# Designing a minibinder against endoribonuclease YbeY

The target is bacterial endoribonuclease YbeY.

Target sequence: MFTIDFSDHTGLVKDAWYKQIEDLLEFAKKEEHIEDDAELSVTFVDKQEIQEINRTYRDKDKVTDVISFALEEDEPEIDFSGLDIPRVLGDIIICTDVAQEQANNYGHSFERELGFLALHGFLHLLGYDHMTEADEKEMFGRQDTILNAYGLTRD

Starting binder: SRETLNRVRGLLVDMLGRQDAYVERIKTGIPEVAAEYLAELKKKVDEGEYAEKKAYVDAQVPEQIRKTEEYYGKYRAMLLNMIDQIDRQ

In silico complex, binder last:
């Protein structure tokens, strides 16, 4: 079971697009070999909201495209053999204004760009990062592999 | 604007609630897993061996709960600090 809780502060995300993002992330979960039941949230916000989150969370008073709050990143290793609770992976915050700008720049739909950012945030929740060049190559390589297998690419 | 800050604050409060609920599910689940393990063990070993392993498992339950509380306390403090920063603006 994979439960994604969507919230849209902007009013710009259509209900049909939630399903497409959900299908993409379910596919990505399978590609990452995650068989556990899992939960995460995706919230869509504007530039001012994400700037404020970035300021309070990362001490960076700047707009960005996506912020992820990974609940499992440094979780203590606990033997949960037989424990039947969903994994709560964390929360993904996506800026719709930046997504629209990036969609225009890349020459594809707003809907497609939201999916790309959701996937990017999802990989962050799983522990991928790009703090080093090697980590960056691994994460984007993984993202490209998933998108190519799903049939959704950035041109 | 105050509207922007209120929406961000509401988002952070929602995240805090989800985290708290998750932590409680983990803390409740730890003794349940331990109890299931001990129940199966009792069927397989003699009374003396069971008593020794039970003593070990019973000691591990509160330790794992404490580690869980310590780890998530840091994350919880981070979210509360973000909310506090918003409230001071």
């Amino acid at each position: 079971m994979f439960t994604i809780d969507f919230s849209d502060h902007t009013g710009l995300v259509k209900d049909a697009w939630y399903k497409q993002i959900e299908d993409l992330l379910e596919f990505a979960k399978k590609e990452e070999h995650i068989e556990d039941d899992a939960e995460l949230s995706v919230t869509f916000v504007d530039k001012q909201e994400i700037q404020e989150i970035n300021r309070t969370y990362r001490d960076k008073d700047k707009v960005t495209d996506v912020i992820s709050f990974a609940l499992e990143e440094d979780e203590p290793e606990i033997d949960f053999s037989g424990l039947d609770i969903p994994r709560v992976l964390g929360d993904i915050i996506i800026c719709t204004d930046v997504a629209q700008e990036q969609a225009n720049n890349y020459g594809h739909s707003f809907e497609r760009e939201l999916g790309f950012l959701a996937l990017h945030g999802f990989l962050h929740l799983l522990g991928y990062d790009h703090m080093t060049e090697a980590d960056e190559k691994e994460m984007f390589g993984r993202q490209d592999t998933i998108l190519n297998a799903y049939g959704l690419t950035r041109d | 604007s105050r509207e922007t800050l209120n929406r961000v604050r509401g988002l952070l409060v929602d995240m805090l609630g989800r985290q708290d609920a998750y932590v409680e599910r983990i803390k409740t689940g730890i003794p349940e897993v331990a109890a299931e393990y001990l129940a199966e063990l009792k069927k397989k070993v003699d009374e003396g061996e069971y008593a020794e392993k039970k003593a070990y498992v019973d000691a591990q339950v509160p330790e794992q709960i404490r580690k869980t509380e310590e780890y998530y306390g840091k994350y919880r403090a981070m979210l509360l600090n973000m909310i506090d920063q918003i409230d001071r603006q």

All structures here are computer models, and every effect on binding is predicted from them rather than measured.

## 1. M82H

Q: What does M82H do in the binder's third helix?

A: The prediction puts it level with the start, which remains the current lead. Methionine rests against the target's Thr56, Tyr57 and Phe69. Histidine gives up Phe69 but hydrogen-bonds to the other two and to target Glu52, apparently an even trade.

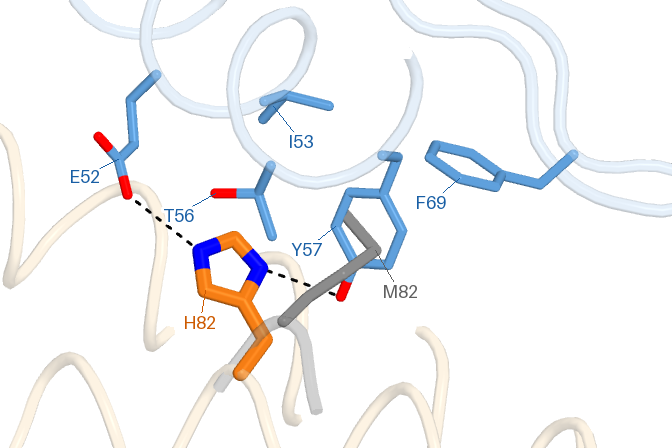
M82H beside target Glu52, Thr56, Tyr57 and Phe69, with the old side chain gray, the new one orange and target residues blue. Each close-up shows one of several predicted models, with close polar atoms joined by dashes; the description keeps to bonds found in a majority of the models.

## 2. M15K

Q: How does M15K fare in the first helix?

A: It comes out behind. Lysine keeps methionine's contacts with target Phe69 and Asp91 and adds a salt bridge to the aspartate. That bridge may not repay the cost of taking a polar group out of water.

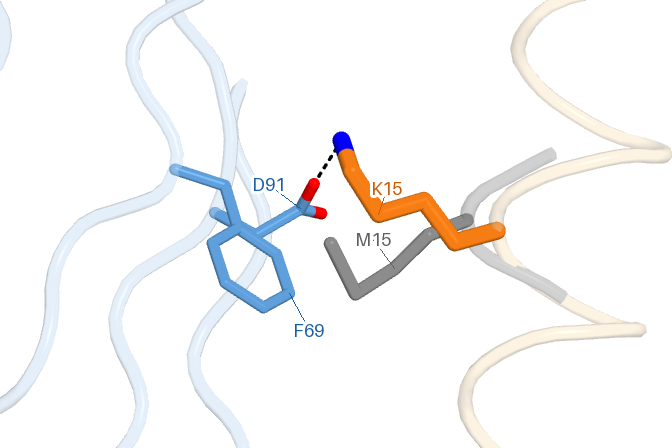
M15K with target Phe69 and Asp91.

## 3. Q89Y

Q: What follows from Q89Y at the binder's C-terminus?

A: The prediction hardly moves. A hydrogen bond to target Glu52 gives way to packing against target Arg55, suggesting a tolerant position.

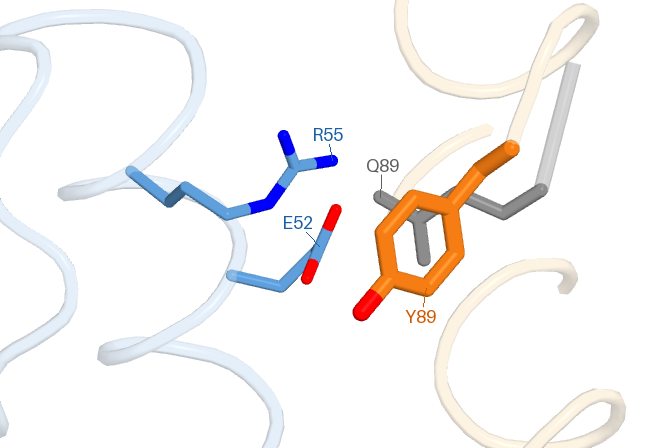
Q89Y with target Glu52 and Arg55.

## 4. M78W

Q: Where does M78W, in the third helix, leave the design?

A: Behind the current lead. Methionine touches both Tyr57 and Phe69 on the target, while tryptophan reaches only Tyr57. A flexible chain probably fits these two rings better than a rigid indole.

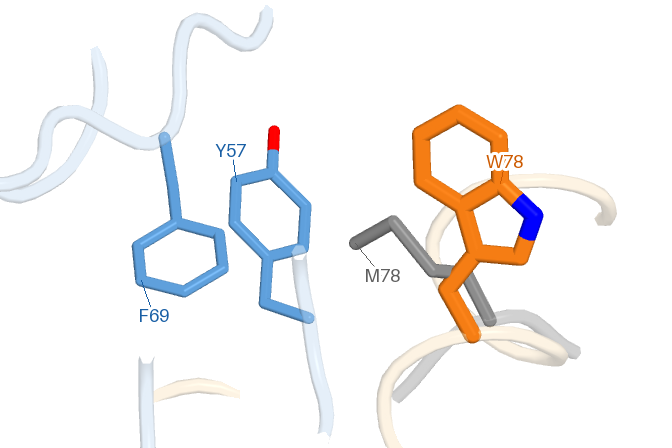
M78W with target Tyr57 and Phe69.

## 5. M15Q

Q: What happens with M15Q in the first helix?

A: This variant falls behind, although glutamine still meets target Phe69 and Asp91. Since charged and neutral polar replacements both lose ground, methionine's hydrophobicity seems to matter.

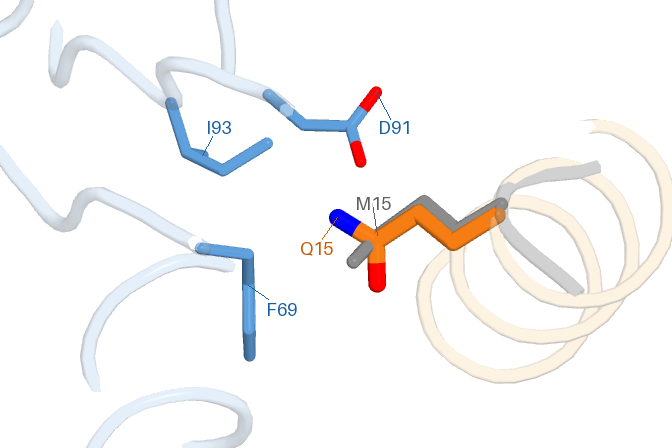
M15Q with target Phe69, Asp91 and Ile93.

## 6. V8L

Q: V8L adds a carbon to a first-helix side chain. What results?

A: It comes out far behind in the prediction. Valine nestles against target Glu49, Glu52 and Ile53. Leucine loses Glu49, and binder Leu11 parts from target His9, so the extra bulk may unseat the helix.

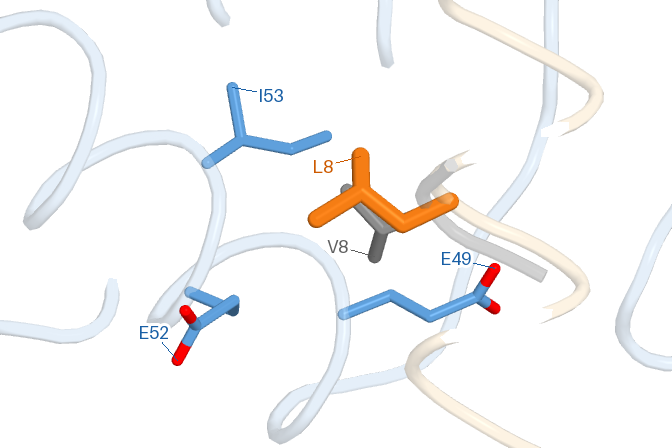
V8L with target Glu49, Glu52 and Ile53.

## 7. V33K/Q85E

Q: What does V33K/Q85E do across the first and third helices?

A: The pair ties with the current lead. Binder Lys33 keeps valine's contact with target Leu83 and exchanges Gly82 for Phe80. Binder Glu85 stays against target Thr56 and adds a salt bridge to Arg55, which may be too exposed to contribute much.

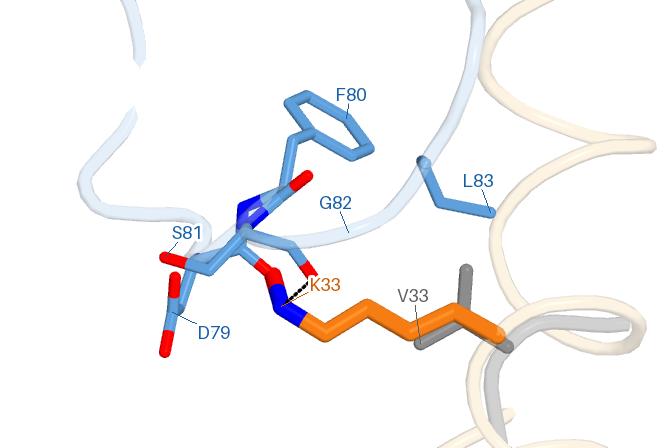
V33K with target Phe80, Gly82 and Leu83.

## 8. I26L/Y75H

Q: How does I26L/Y75H, in the same two helices, compare?

A: It comes out ahead and becomes the current lead. Binder Leu26 retains isoleucine's contact with target Phe80 and also reaches Ile85, while binder His75 lies against target Leu71 as tyrosine did. Fuller coverage of a hydrophobic loop could explain the gain, but neither substitution can be credited alone.

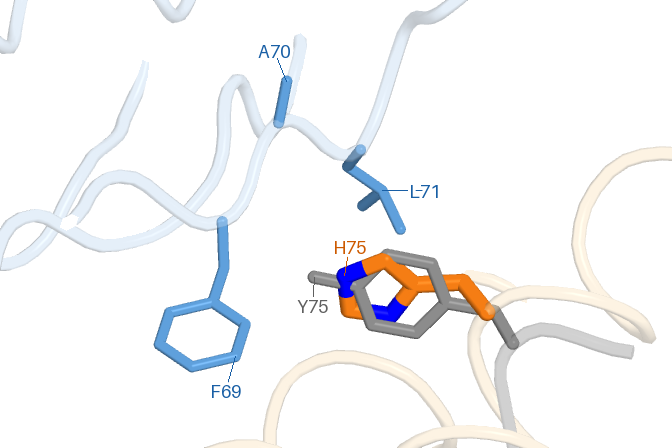
Y75H with target Phe69, Ala70 and Leu71.

## 9. Y72P

Q: What is the effect of Y72P in the loop before the third helix?

A: The prediction places it behind. Tyrosine leans on target Leu71, whereas proline finds no consistent partner, and binder Tyr22 loses target Ile85. The reduced hydrophobic contact is a plausible cause in this setting.

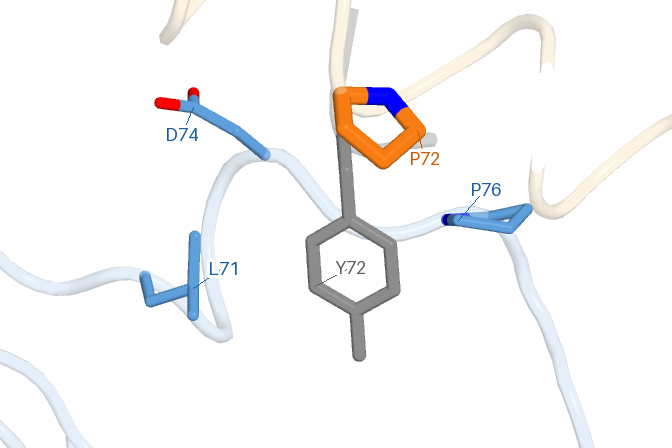
Y72P with target Leu71, Asp74 and Pro76.

## 10. Q19W

Q: What does Q19W bring to the first helix?

A: No clear change. Tryptophan keeps glutamine's contact with target Leu71, reaches target Phe69 and hydrogen-bonds to target Asp91. The contacts do not explain why these additions bring no predicted benefit.

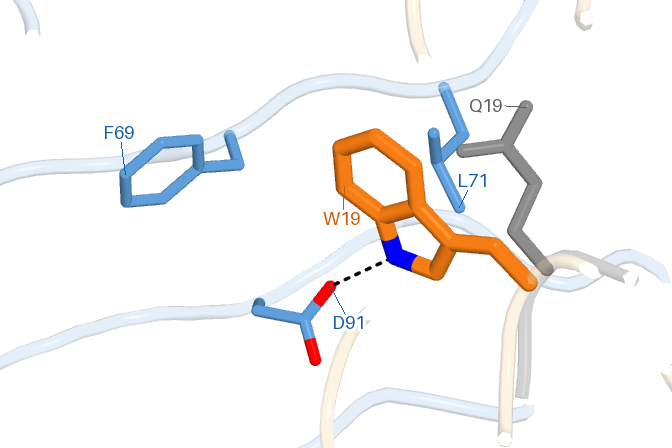
Q19W with target Phe69, Leu71 and Asp91.

## 11. Y71L

Q: How does the binder's loop respond to Y71L?

A: The variant stays about level. Tyrosine hydrogen-bonds to the backbone of target Glu73 and touches Pro76 and Ile78 in the same chain. Leucine makes no lasting contact, so those interactions appear dispensable.

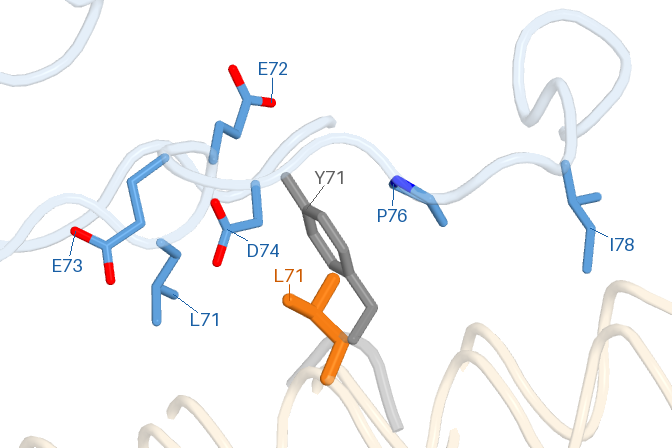
Y71L with target Glu73, Pro76 and Ile78.

## 12. R7T/M82W

Q: Where does R7T/M82W, in the first and third helices, land?

A: Far behind the current lead. Binder Arg7 forms salt bridges with target Asp46 and Glu49, while threonine offers only a hydrogen bond to Glu49. Binder Trp82 adds contact with target Ile53 and a hydrogen bond to Thr56, but the binder's Gln85 and Gln89 lose their hold on that target helix. Lost charge pairing, crowding or both could be responsible.

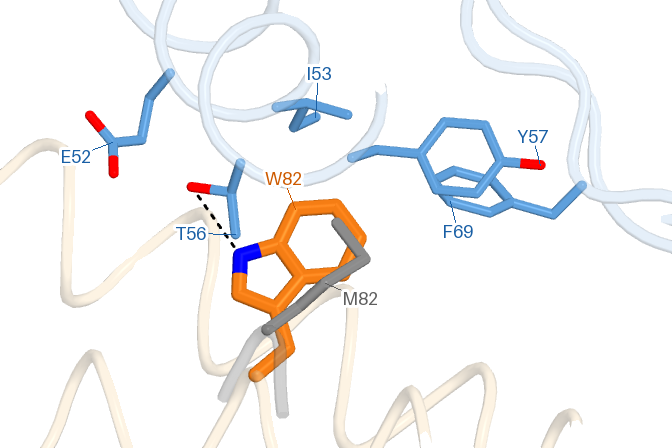
M82W with target Ile53, Thr56, Tyr57 and Phe69.

## 13. H75I

Q: What comes of H75I in the third helix?

A: It roughly matches the current lead. Isoleucine meets target Leu71 just as histidine does, which suggests that this contact needs no ring.

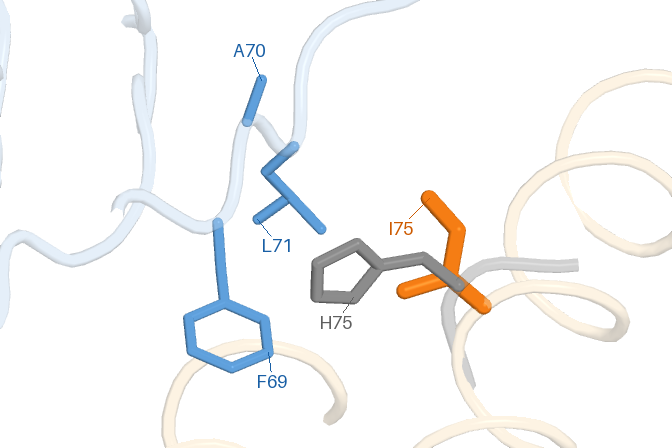
H75I with target Phe69, Ala70 and Leu71.

## 14. Q19T

Q: How does Q19T fare in the first helix?

A: It moves ahead in the prediction and is carried forward. Threonine only grazes target Leu71, glutamine's packing partner. Elsewhere, binder Arg7, His75 and Ile86 gain contacts with target His9, Phe69 and Glu52, respectively. The shorter side chain may let the binder settle differently, though tryptophan's neutral result argues against a simple size rule.

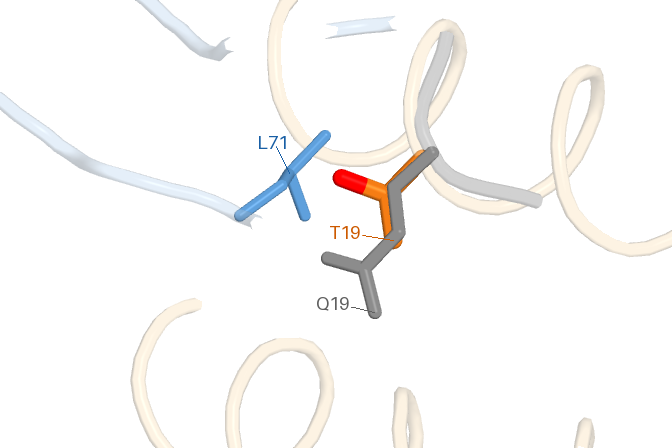
Q19T with target Leu71.

## 15. T68H/M82T

Q: What does T68H/M82T do in the second and third helices?

A: It drops far behind. Binder Thr68 only brushes target Ile78 and Phe80, while histidine engages target Glu75, Pro76 and Ile78. However, binder positions 75, 78 and 82 all lose target Phe69. That wider loss may matter, since M82H tolerates losing it at position 82 alone, but the two substitutions' effects cannot be separated.

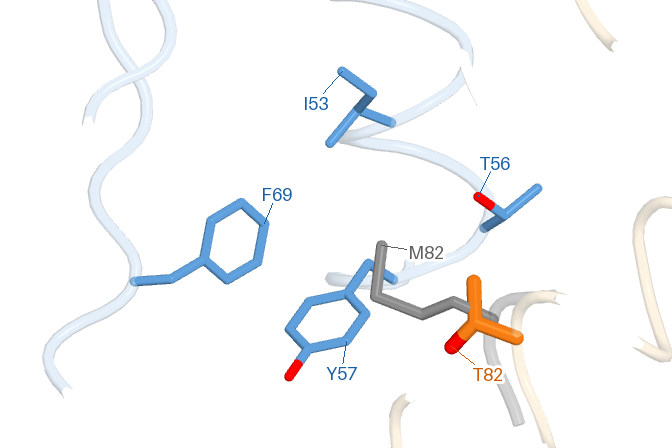
M82T with target Thr56, Tyr57 and Phe69.

## 16. Y72P

Q: What does the loop substitution Y72P do to the current lead?

A: It comes out ahead and is kept. Proline now preserves tyrosine's contact with target Leu71 and adds Asp74, while binder Met15 gains target Ile93 and binder Tyr22 gains target Leu71. Only Q19T distinguishes this design from variant 9, so proline's rigid backbone may help only when the rest of the binder sits suitably.

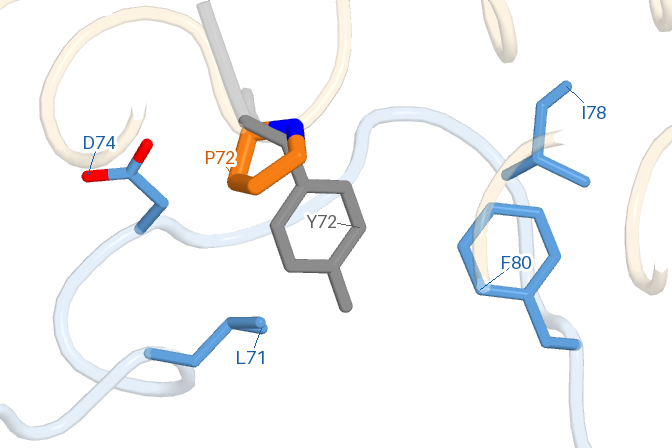
Y72P with target Leu71, Asp74, Ile78 and Phe80.

## 17. V8R

Q: How does V8R, in the first helix, compare?

A: The prediction leaves it far behind. Arginine forms a salt bridge with target Glu52 but abandons valine's contacts with Glu49 and Ile53, and the binder's Thr4, Leu5 and Arg7 lose interactions too. As with leucine, size is the likely problem.

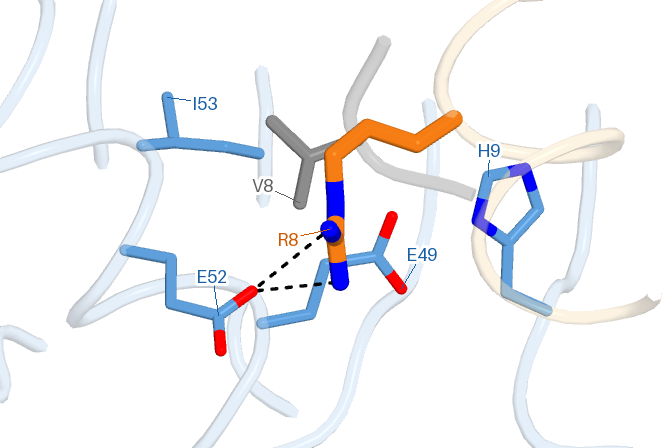
V8R with target His9, Glu49, Glu52 and Ile53.

## What YbeY wants from a binder

The best design is variant 16, carrying Q19T/I26L/Y72P/Y75H. It comes out far ahead of the start in the prediction, with a confidently modelled interface.

Final binder: SRETLNRVRGLLVDMLGRTDAYVERLKTGIPEVAAEYLAELKKKVDEGEYAEKKAYVDAQVPEQIRKTEEYPGKHRAMLLNMIDQIDRQ

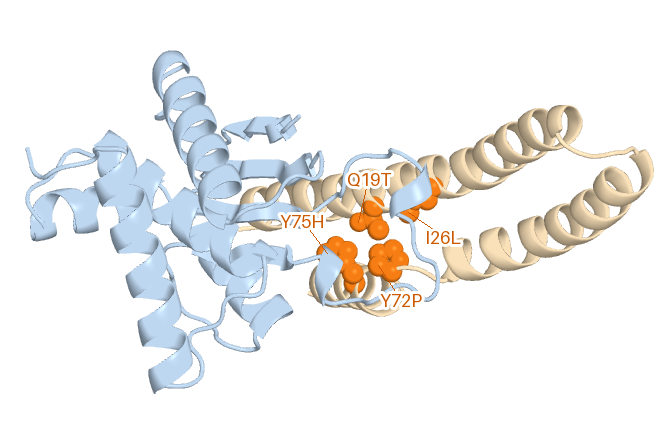
The final complex, with the target pale blue, the binder pale orange and side chains that differ from the start as orange spheres.

The predictions favor flexible hydrophobic side chains around target Phe69, supplied by binder Met15, Met78 and Met82, although histidine is tolerated at 82. They also favor a compact valine at binder position 8, against the target helix bearing Ile53.

Around this center, binder Tyr22 and Leu26 cover a hydrophobic patch that includes target Leu71, Phe80 and Ile85. The binder's arginines pair with acidic target residues: Arg7 with Asp46 and Glu49, Arg18 with Asp91, and Arg25 with Glu39. With Thr19 in the binder, proline is preferred at position 72, and the residues just after it make backbone hydrogen bonds to target Asp74.

The predictions argue against larger residues at binder position 8, polar ones at 15, tryptophan at 78, and the pairs R7T/M82W and T68H/M82T. Overall, they favor preserving a close fit over adding a salt bridge or a larger ring.